User: A methionine on a helix of ClpS, the gammaproteobacterial Clp protease adapter, lies between my nanobody's CDR2 and CDR3 loops.

Target: MKNEVNKEYTTNLEALTETGEPPLYAVVVHNDDFTPMEFVVGILEKFFFMDRQQAAQTMLEAHTNGKAACGIFSKDYAESKIVQVIEYAHTHEHPLHCSMEVA

Starting binder: EVQLVESGGGLVKPGGSLRLSCAASGFTSSDYAMAWFRQAPGKEREFVSAIFSDGLTFYARSVKGRFTISRDNAKNSLYLQMNSLRAEDTAVYYCAAAGKPISNLKPGTFDYWGQGTLVTVSS

A model of the two together, with the target as the first chain:
Amino acid sequence: MKNEVNKEYTTNLEALTETGEPPLYAVVVHNDDFTPMEFVVGILEKFFFMDRQQAAQTMLEAHTNGKAACGIFSKDYAESKIVQVIEYAHTHEHPLHCSMEVA
Amino acid sequence: EVQLVESGGGLVKPGGSLRLSCAASGFTSSDYAMAWFRQAPGKEREFVSAIFSDGLTFYARSVKGRFTISRDNAKNSLYLQMNSLRAEDTAVYYCAAAGKPISNLKPGTFDYWGQGTLVTVSS
């Protein structure tokens, strides 16, 4: 049995949609003052398959607004992308934060 | 010694155009991220536009579609073409350069600065 945090997370997300469809999630990159902007552009190209201009615009949005959406996915796919991005950033010694939000 | 010298500022009516130039010396401009910032009286210096060493360009939302940044590597120079100028574009415009990867578009991330050129848009 999942712990109360996992149950509450799942229940709240399911309740928010109440349409009979599983909810979708936006994967979001967060701005920080330490990750090079070109690295973030590369992440968006590699993991979210953006072209260079789209990636640059998304990165600038994160800089301007504190965060930017990278795409909308099923729950499992969004979780997988977040893990891949964070592990890749950690391997390159960057503190890039990536999360998901109900779309 | 690294130097950036801006030119091309002046007085122009709303809807007009100006082209700013920034002559770089003491480094190769194509090795640097270069940017334009501006500072209106009583305000903080704000980002206008940048061009990265690989040619990727960025624009502040307030100038996108009206301003165009470009670089001429043979002349070691940075340019800002400003069209459809508005009164709120009145400011001292600064050329800036960073010789290492930058993590944001704040002024403090840029290592070198010009002295600025004044642009006045007067109705």

Reply: Nothing here is measured: every structure and effect on binding is a model's prediction. Your starting binder is the running best.

User: Binder L105 in CDR3 rests against that methionine, target M37. Would L105S hurt how the binder sticks?

Reply: Yes, it's predicted to hurt. No reliable pose emerges, but serine is probably too small and polar to cover the methionine.

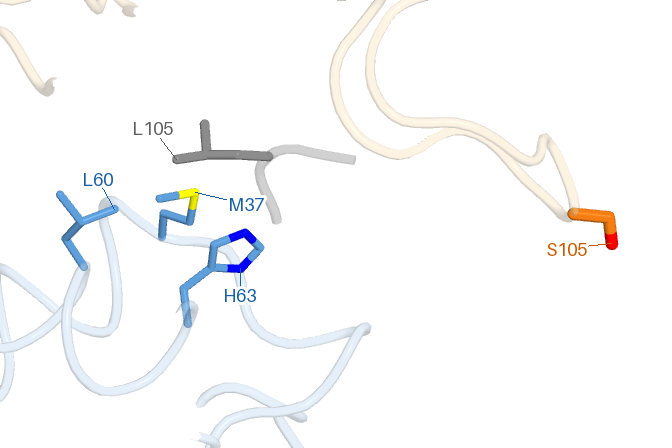
L105S overlaid on the earlier pose near target M37, L60 and H63, with the old side chain gray, the new orange and target residues blue. Only one of the repeated predictions is pictured each time, with dashes for its possible hydrogen bonds; the text follows the consensus of the predictions, so the two can differ.

User: Binder F58 in CDR2 lies against target A56, M59 and L60. Does F58R weaken or strengthen the grip?

Reply: Weakens it, the model predicts. Its placement is uncertain, though a charge likely suits this nonpolar helix face poorly.

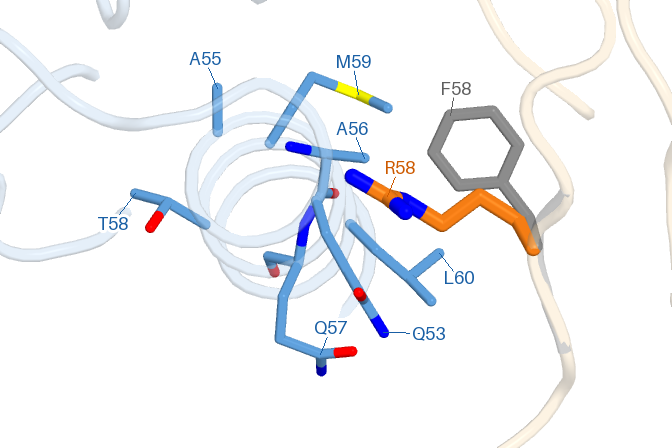
F58R overlaid on the earlier pose near target A56, M59 and L60.

User: Binder L56 in CDR2 nestles among target V41, R52 and A56. Does L56I strengthen or weaken the complex?

Reply: It's predicted to weaken it, leaving no dependable pose. Isoleucine is similarly hydrophobic, so its branching nearer the backbone may be the problem.

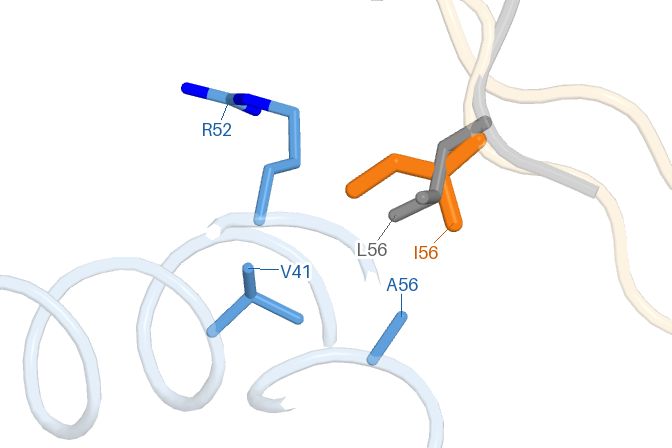
L56I beside target V41, R52 and A56.

User: Binder I102 in CDR3 touches target M37, and their backbones share a hydrogen bond. Does I102F push affinity up or down?

Reply: Down, by prediction. The geometry is unresolved, but a rigid ring might hinder that backbone pairing.

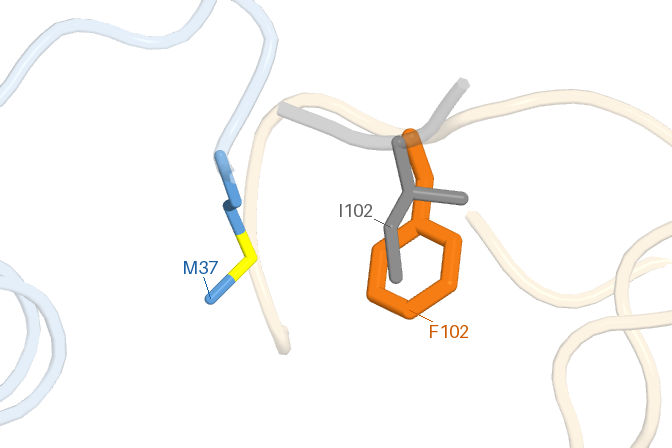
I102F beside target M37.

User: Binder S103 in CDR3 contacts target F34 and hydrogen-bonds to its backbone. Is S103L a stronger binder than the running best?

Reply: No, it's predicted to be weaker. The model cannot place it reliably; losing the side chain's ability to hydrogen-bond may matter.

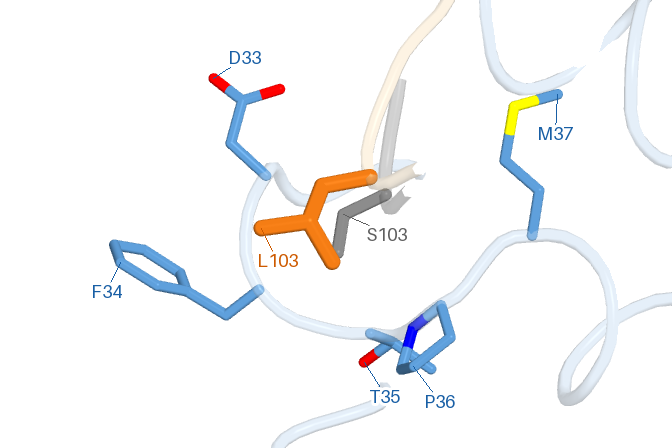
S103L beside the target stretch from D33 to M37.

User: Would I102W, replacing the isoleucine that touches target M37 and pairs with its backbone, hurt binding?

Reply: Yes, it's expected to hurt. No pose is trustworthy, but as with phenylalanine, aromatic bulk may crowd the pairing.

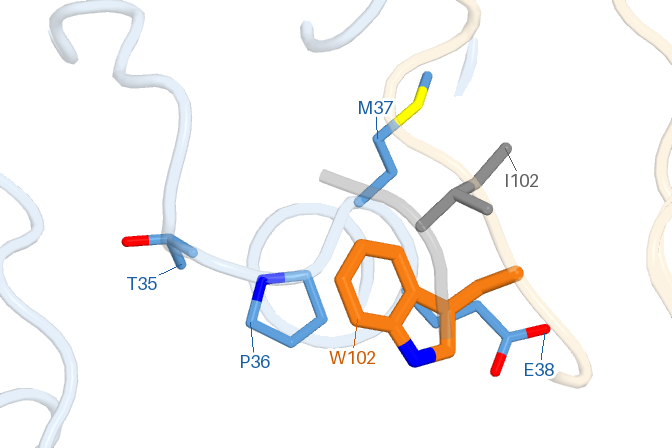
I102W overlaid on the earlier pose near target T35, P36, M37 and E38.

User: Binder D54 in CDR2 forms a salt bridge with target R52 and sits near target E38. Does D54S weaken or strengthen the grip?

Reply: It should strengthen it, so D54S joins the running best. Serine hydrogen-bonds to both target residues, with a backbone hydrogen bond to R52 too. Relieving repulsion from E38 probably outweighs the lost salt bridge. Meanwhile, binder I102 stops packing against target M37.

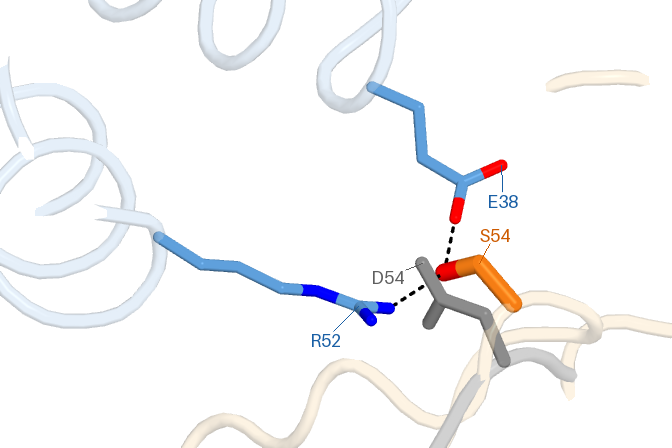
D54S beside target E38 and R52.

User: Binder S103 now touches target D33 and F34 and hydrogen-bonds to the backbones of F34 and T35. Does S103R strengthen or weaken the complex?

Reply: Strengthens it, in the model, and S103R is carried forward. Arginine keeps both interactions with target F34, trading the others for contact with P36. Its long chain likely covers more of this loop while still donating a hydrogen bond.

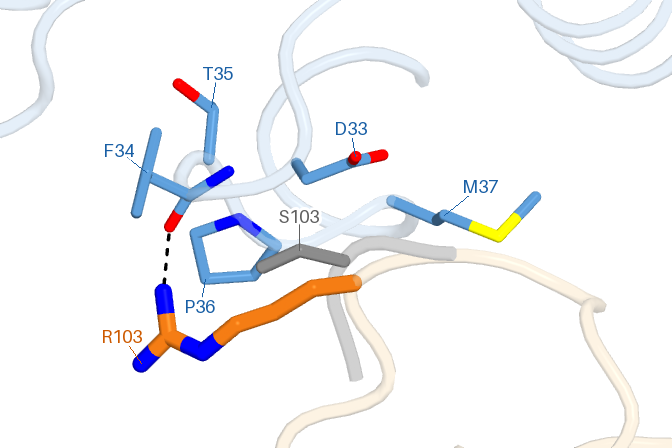
S103R beside target D33, F34, T35 and P36.

User: Binder L56 still meets target V41, R52 and A56. Does L56N push affinity up or down?

Reply: Sharply down, by prediction. No clear pose results, but a polar amide presumably cannot replace leucine's hydrophobic packing, despite its similar size.

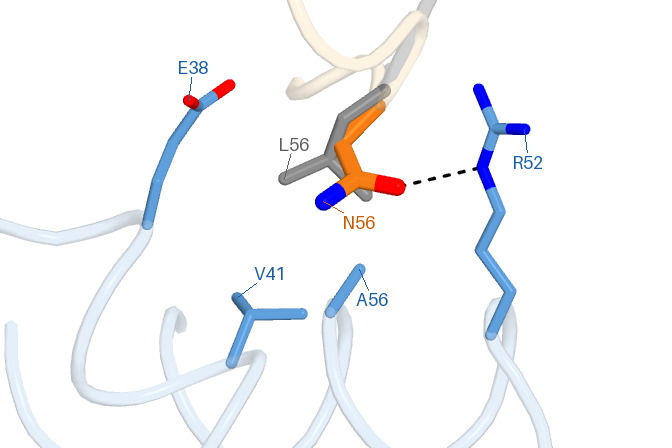
L56N beside target E38, V41, R52 and A56.

User: Binder L105 still covers target M37. Is L105E a stronger binder than the running best?

Reply: No, it's predicted to be far weaker. Its contacts are uncertain, though stripping water from a carboxylate beside methionine is probably costly.

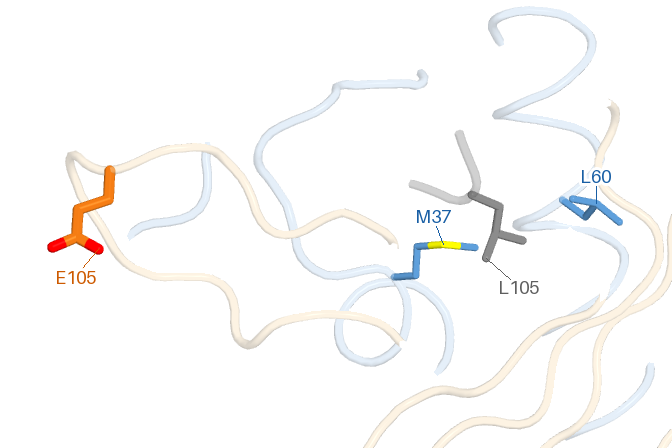
L105E overlaid on the earlier pose near target M37 and L60.

User: Binder F58 now lies against target M37, A56 and M59. Explain whether F58W gains or loses affinity.

Reply: It loses a great deal of predicted affinity, with no settled pose. The larger ring may not fit, suggesting that aromatic character alone is insufficient.

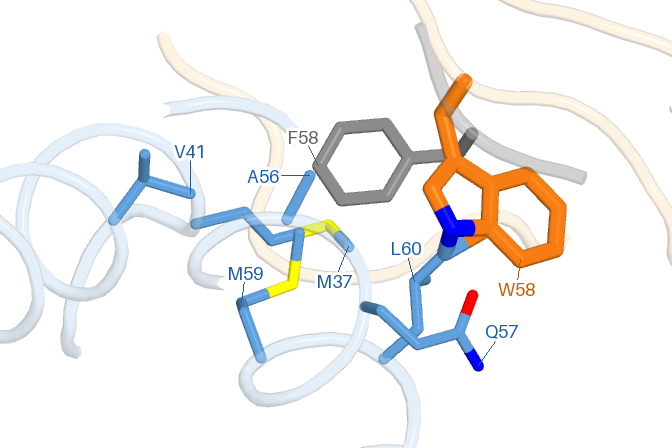
F58W beside target M37, A56, M59 and L60.

User: Would L105K, replacing the leucine against target M37, hurt how the binder sticks?

Reply: Yes, it's predicted to hurt badly. This candidate also lacks a reliable pose. With serine and both charges losing, the position seems to need a nonpolar side chain.

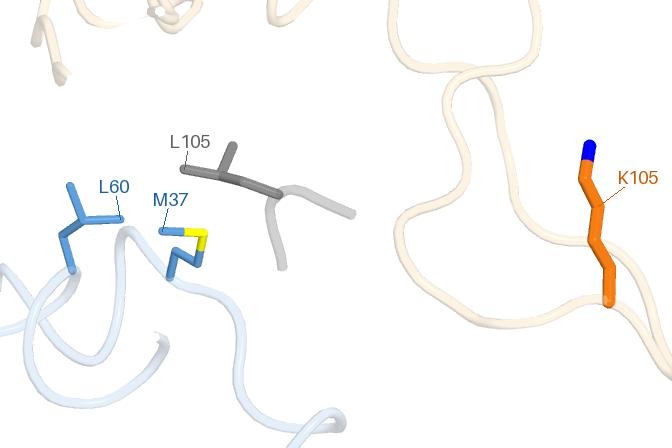
L105K overlaid on the earlier pose near target M37 and L60.

User: Binder I102 retains its backbone hydrogen bond to target M37. Does I102V weaken or strengthen the grip?

Reply: Neither; the predicted grip is essentially unchanged, and isoleucine stays. Valine keeps the backbone bond, so the missing carbon apparently contributes little.

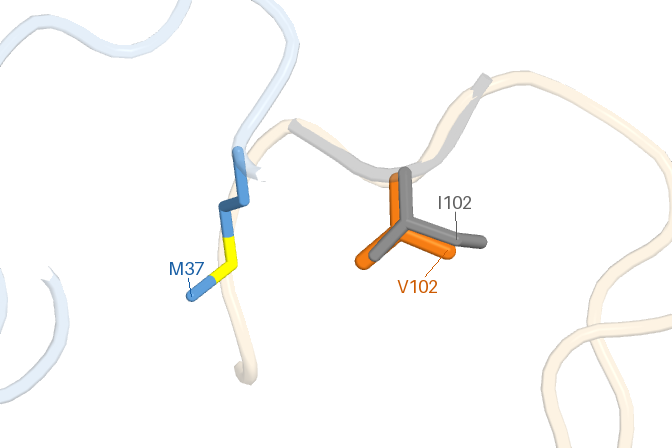
I102V beside target M37.

User: Binder N104 in CDR3 only grazes target D33, M37 and H63. Does N104Y strengthen or weaken the complex?

Reply: Weakens it greatly, the model predicts. Tyrosine presses against target D33, and binder K106 loses its salt bridge to that aspartate. The ring probably displaces a more valuable interaction than it adds.

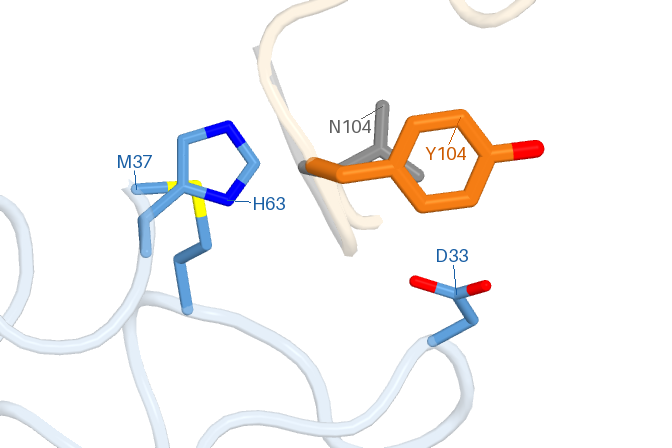
N104Y beside target D33, M37 and H63.

User: In the running best, binder K106 in CDR3 still bridges to target D33. Does K106R push affinity up or down?

Reply: Up, by prediction, so K106R is kept. Arginine preserves the salt bridge and also lies against target H63. Its broad, flat guanidinium group likely lets it serve both partners.

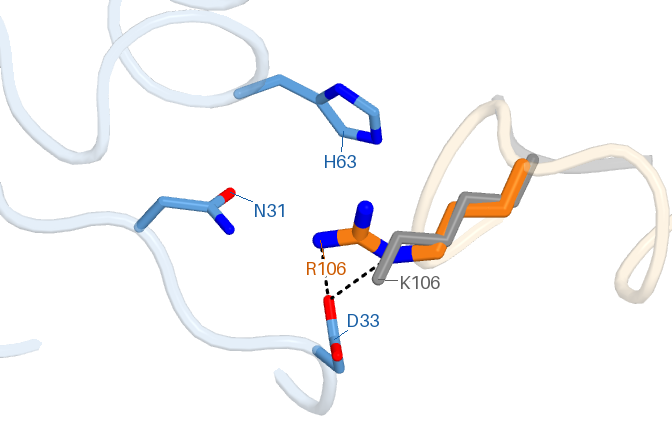
K106R beside target N31, D33 and H63.

User: Binder I102 still pairs with the backbone of target M37. Is I102R a stronger binder than the running best?

Reply: No, it's predicted to be equivalent, and isn't kept. The backbone bond persists. Binder F58 and K64 gain contact with target L60 and Q57 respectively, while binder R103 loses target P36; these shifts may cancel.

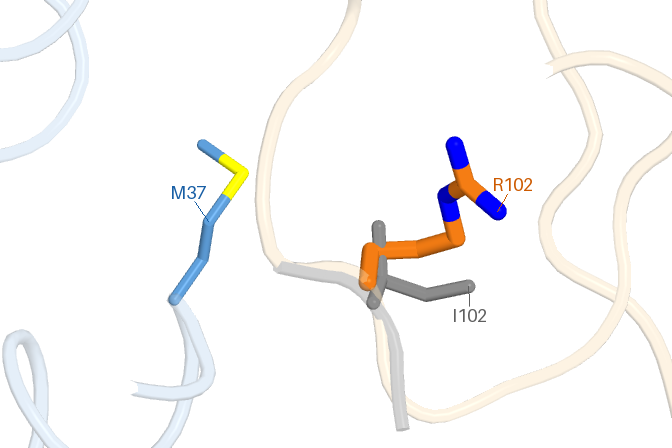
I102R beside target M37.

User: Binder R103 lies along target F34 and P36 and hydrogen-bonds to the F34 backbone. Explain whether R103S gains or loses affinity.

Reply: It loses predicted affinity heavily, so arginine stays. Serine touches target D33 and F34 and bonds to the F34 and T35 backbones, but misses P36. Binder framework residue F47 also loses contact with target L60. The lost packing seems to outweigh the added hydrogen bond.

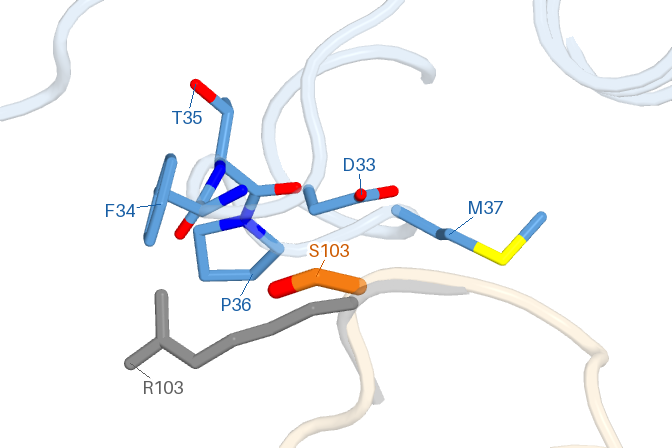
R103S beside target D33, F34, T35 and P36.

User: Would L56D, replacing the leucine among target V41, R52 and A56, hurt binding?

Reply: Yes, it's predicted to hurt severely. No credible pose emerges, but despite target R52's positive charge, this spot probably calls for hydrophobic packing.

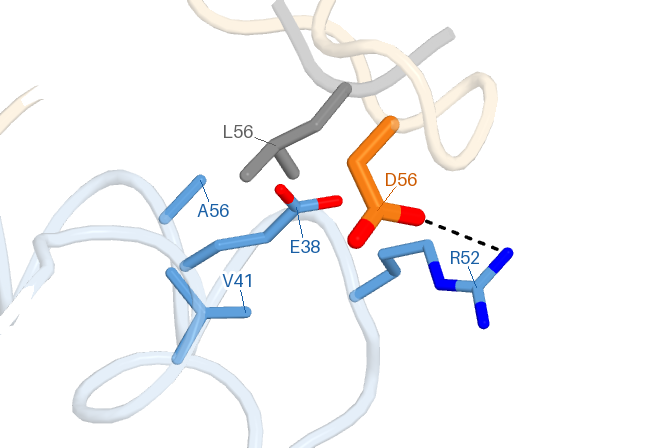
L56D beside target E38, V41, R52 and A56.

User: Which candidate is best overall, and what does this target want?

Reply: D54S+S103R+K106R ranks highest, with a confidently modelled interface and far better predicted binding than the start.

Its sequence: EVQLVESGGGLVKPGGSLRLSCAASGFTSSDYAMAWFRQAPGKEREFVSAIFSSGLTFYARSVKGRFTISRDNAKNSLYLQMNSLRAEDTAVYYCAAAGKPIRNLRPGTFDYWGQGTLVTVSS

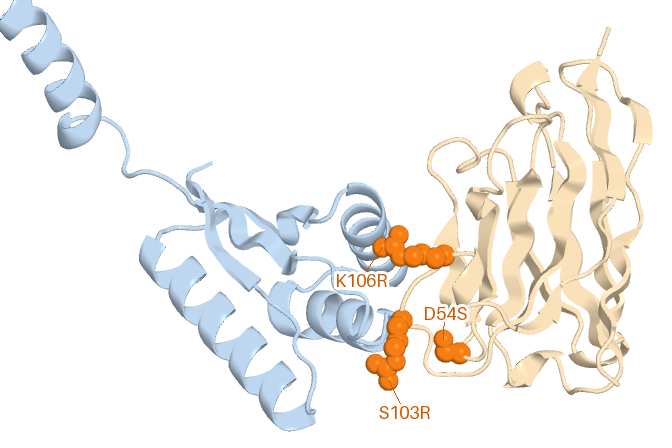
The final complex, with the target pale blue, the binder pale orange and the side chains of D54S+S103R+K106R as orange spheres.

The predictions favor a closely fitted hydrophobic center: binder F52, F58 and L105 around target M37, with binder L56 against target V41, R52 and A56. They disfavor polar or charged replacements at binder positions 56, 58 and 105, and even the conservative L56I and F58W.

Around that center, they favor a small, neutral hydrogen-bonding side chain at binder position 54 beside target E38, arginine at binder 103 along target F34 and P36, and arginine at binder 106 against target D33 and H63. Tyrosine at binder 104 is best avoided, apparently because it disrupts the salt bridge to that aspartate.

Binder position 102 holds target M37 through its backbone and tolerates isoleucine, valine or arginine. Aromatic rings fare worse there, although that evidence comes only from the starting binder.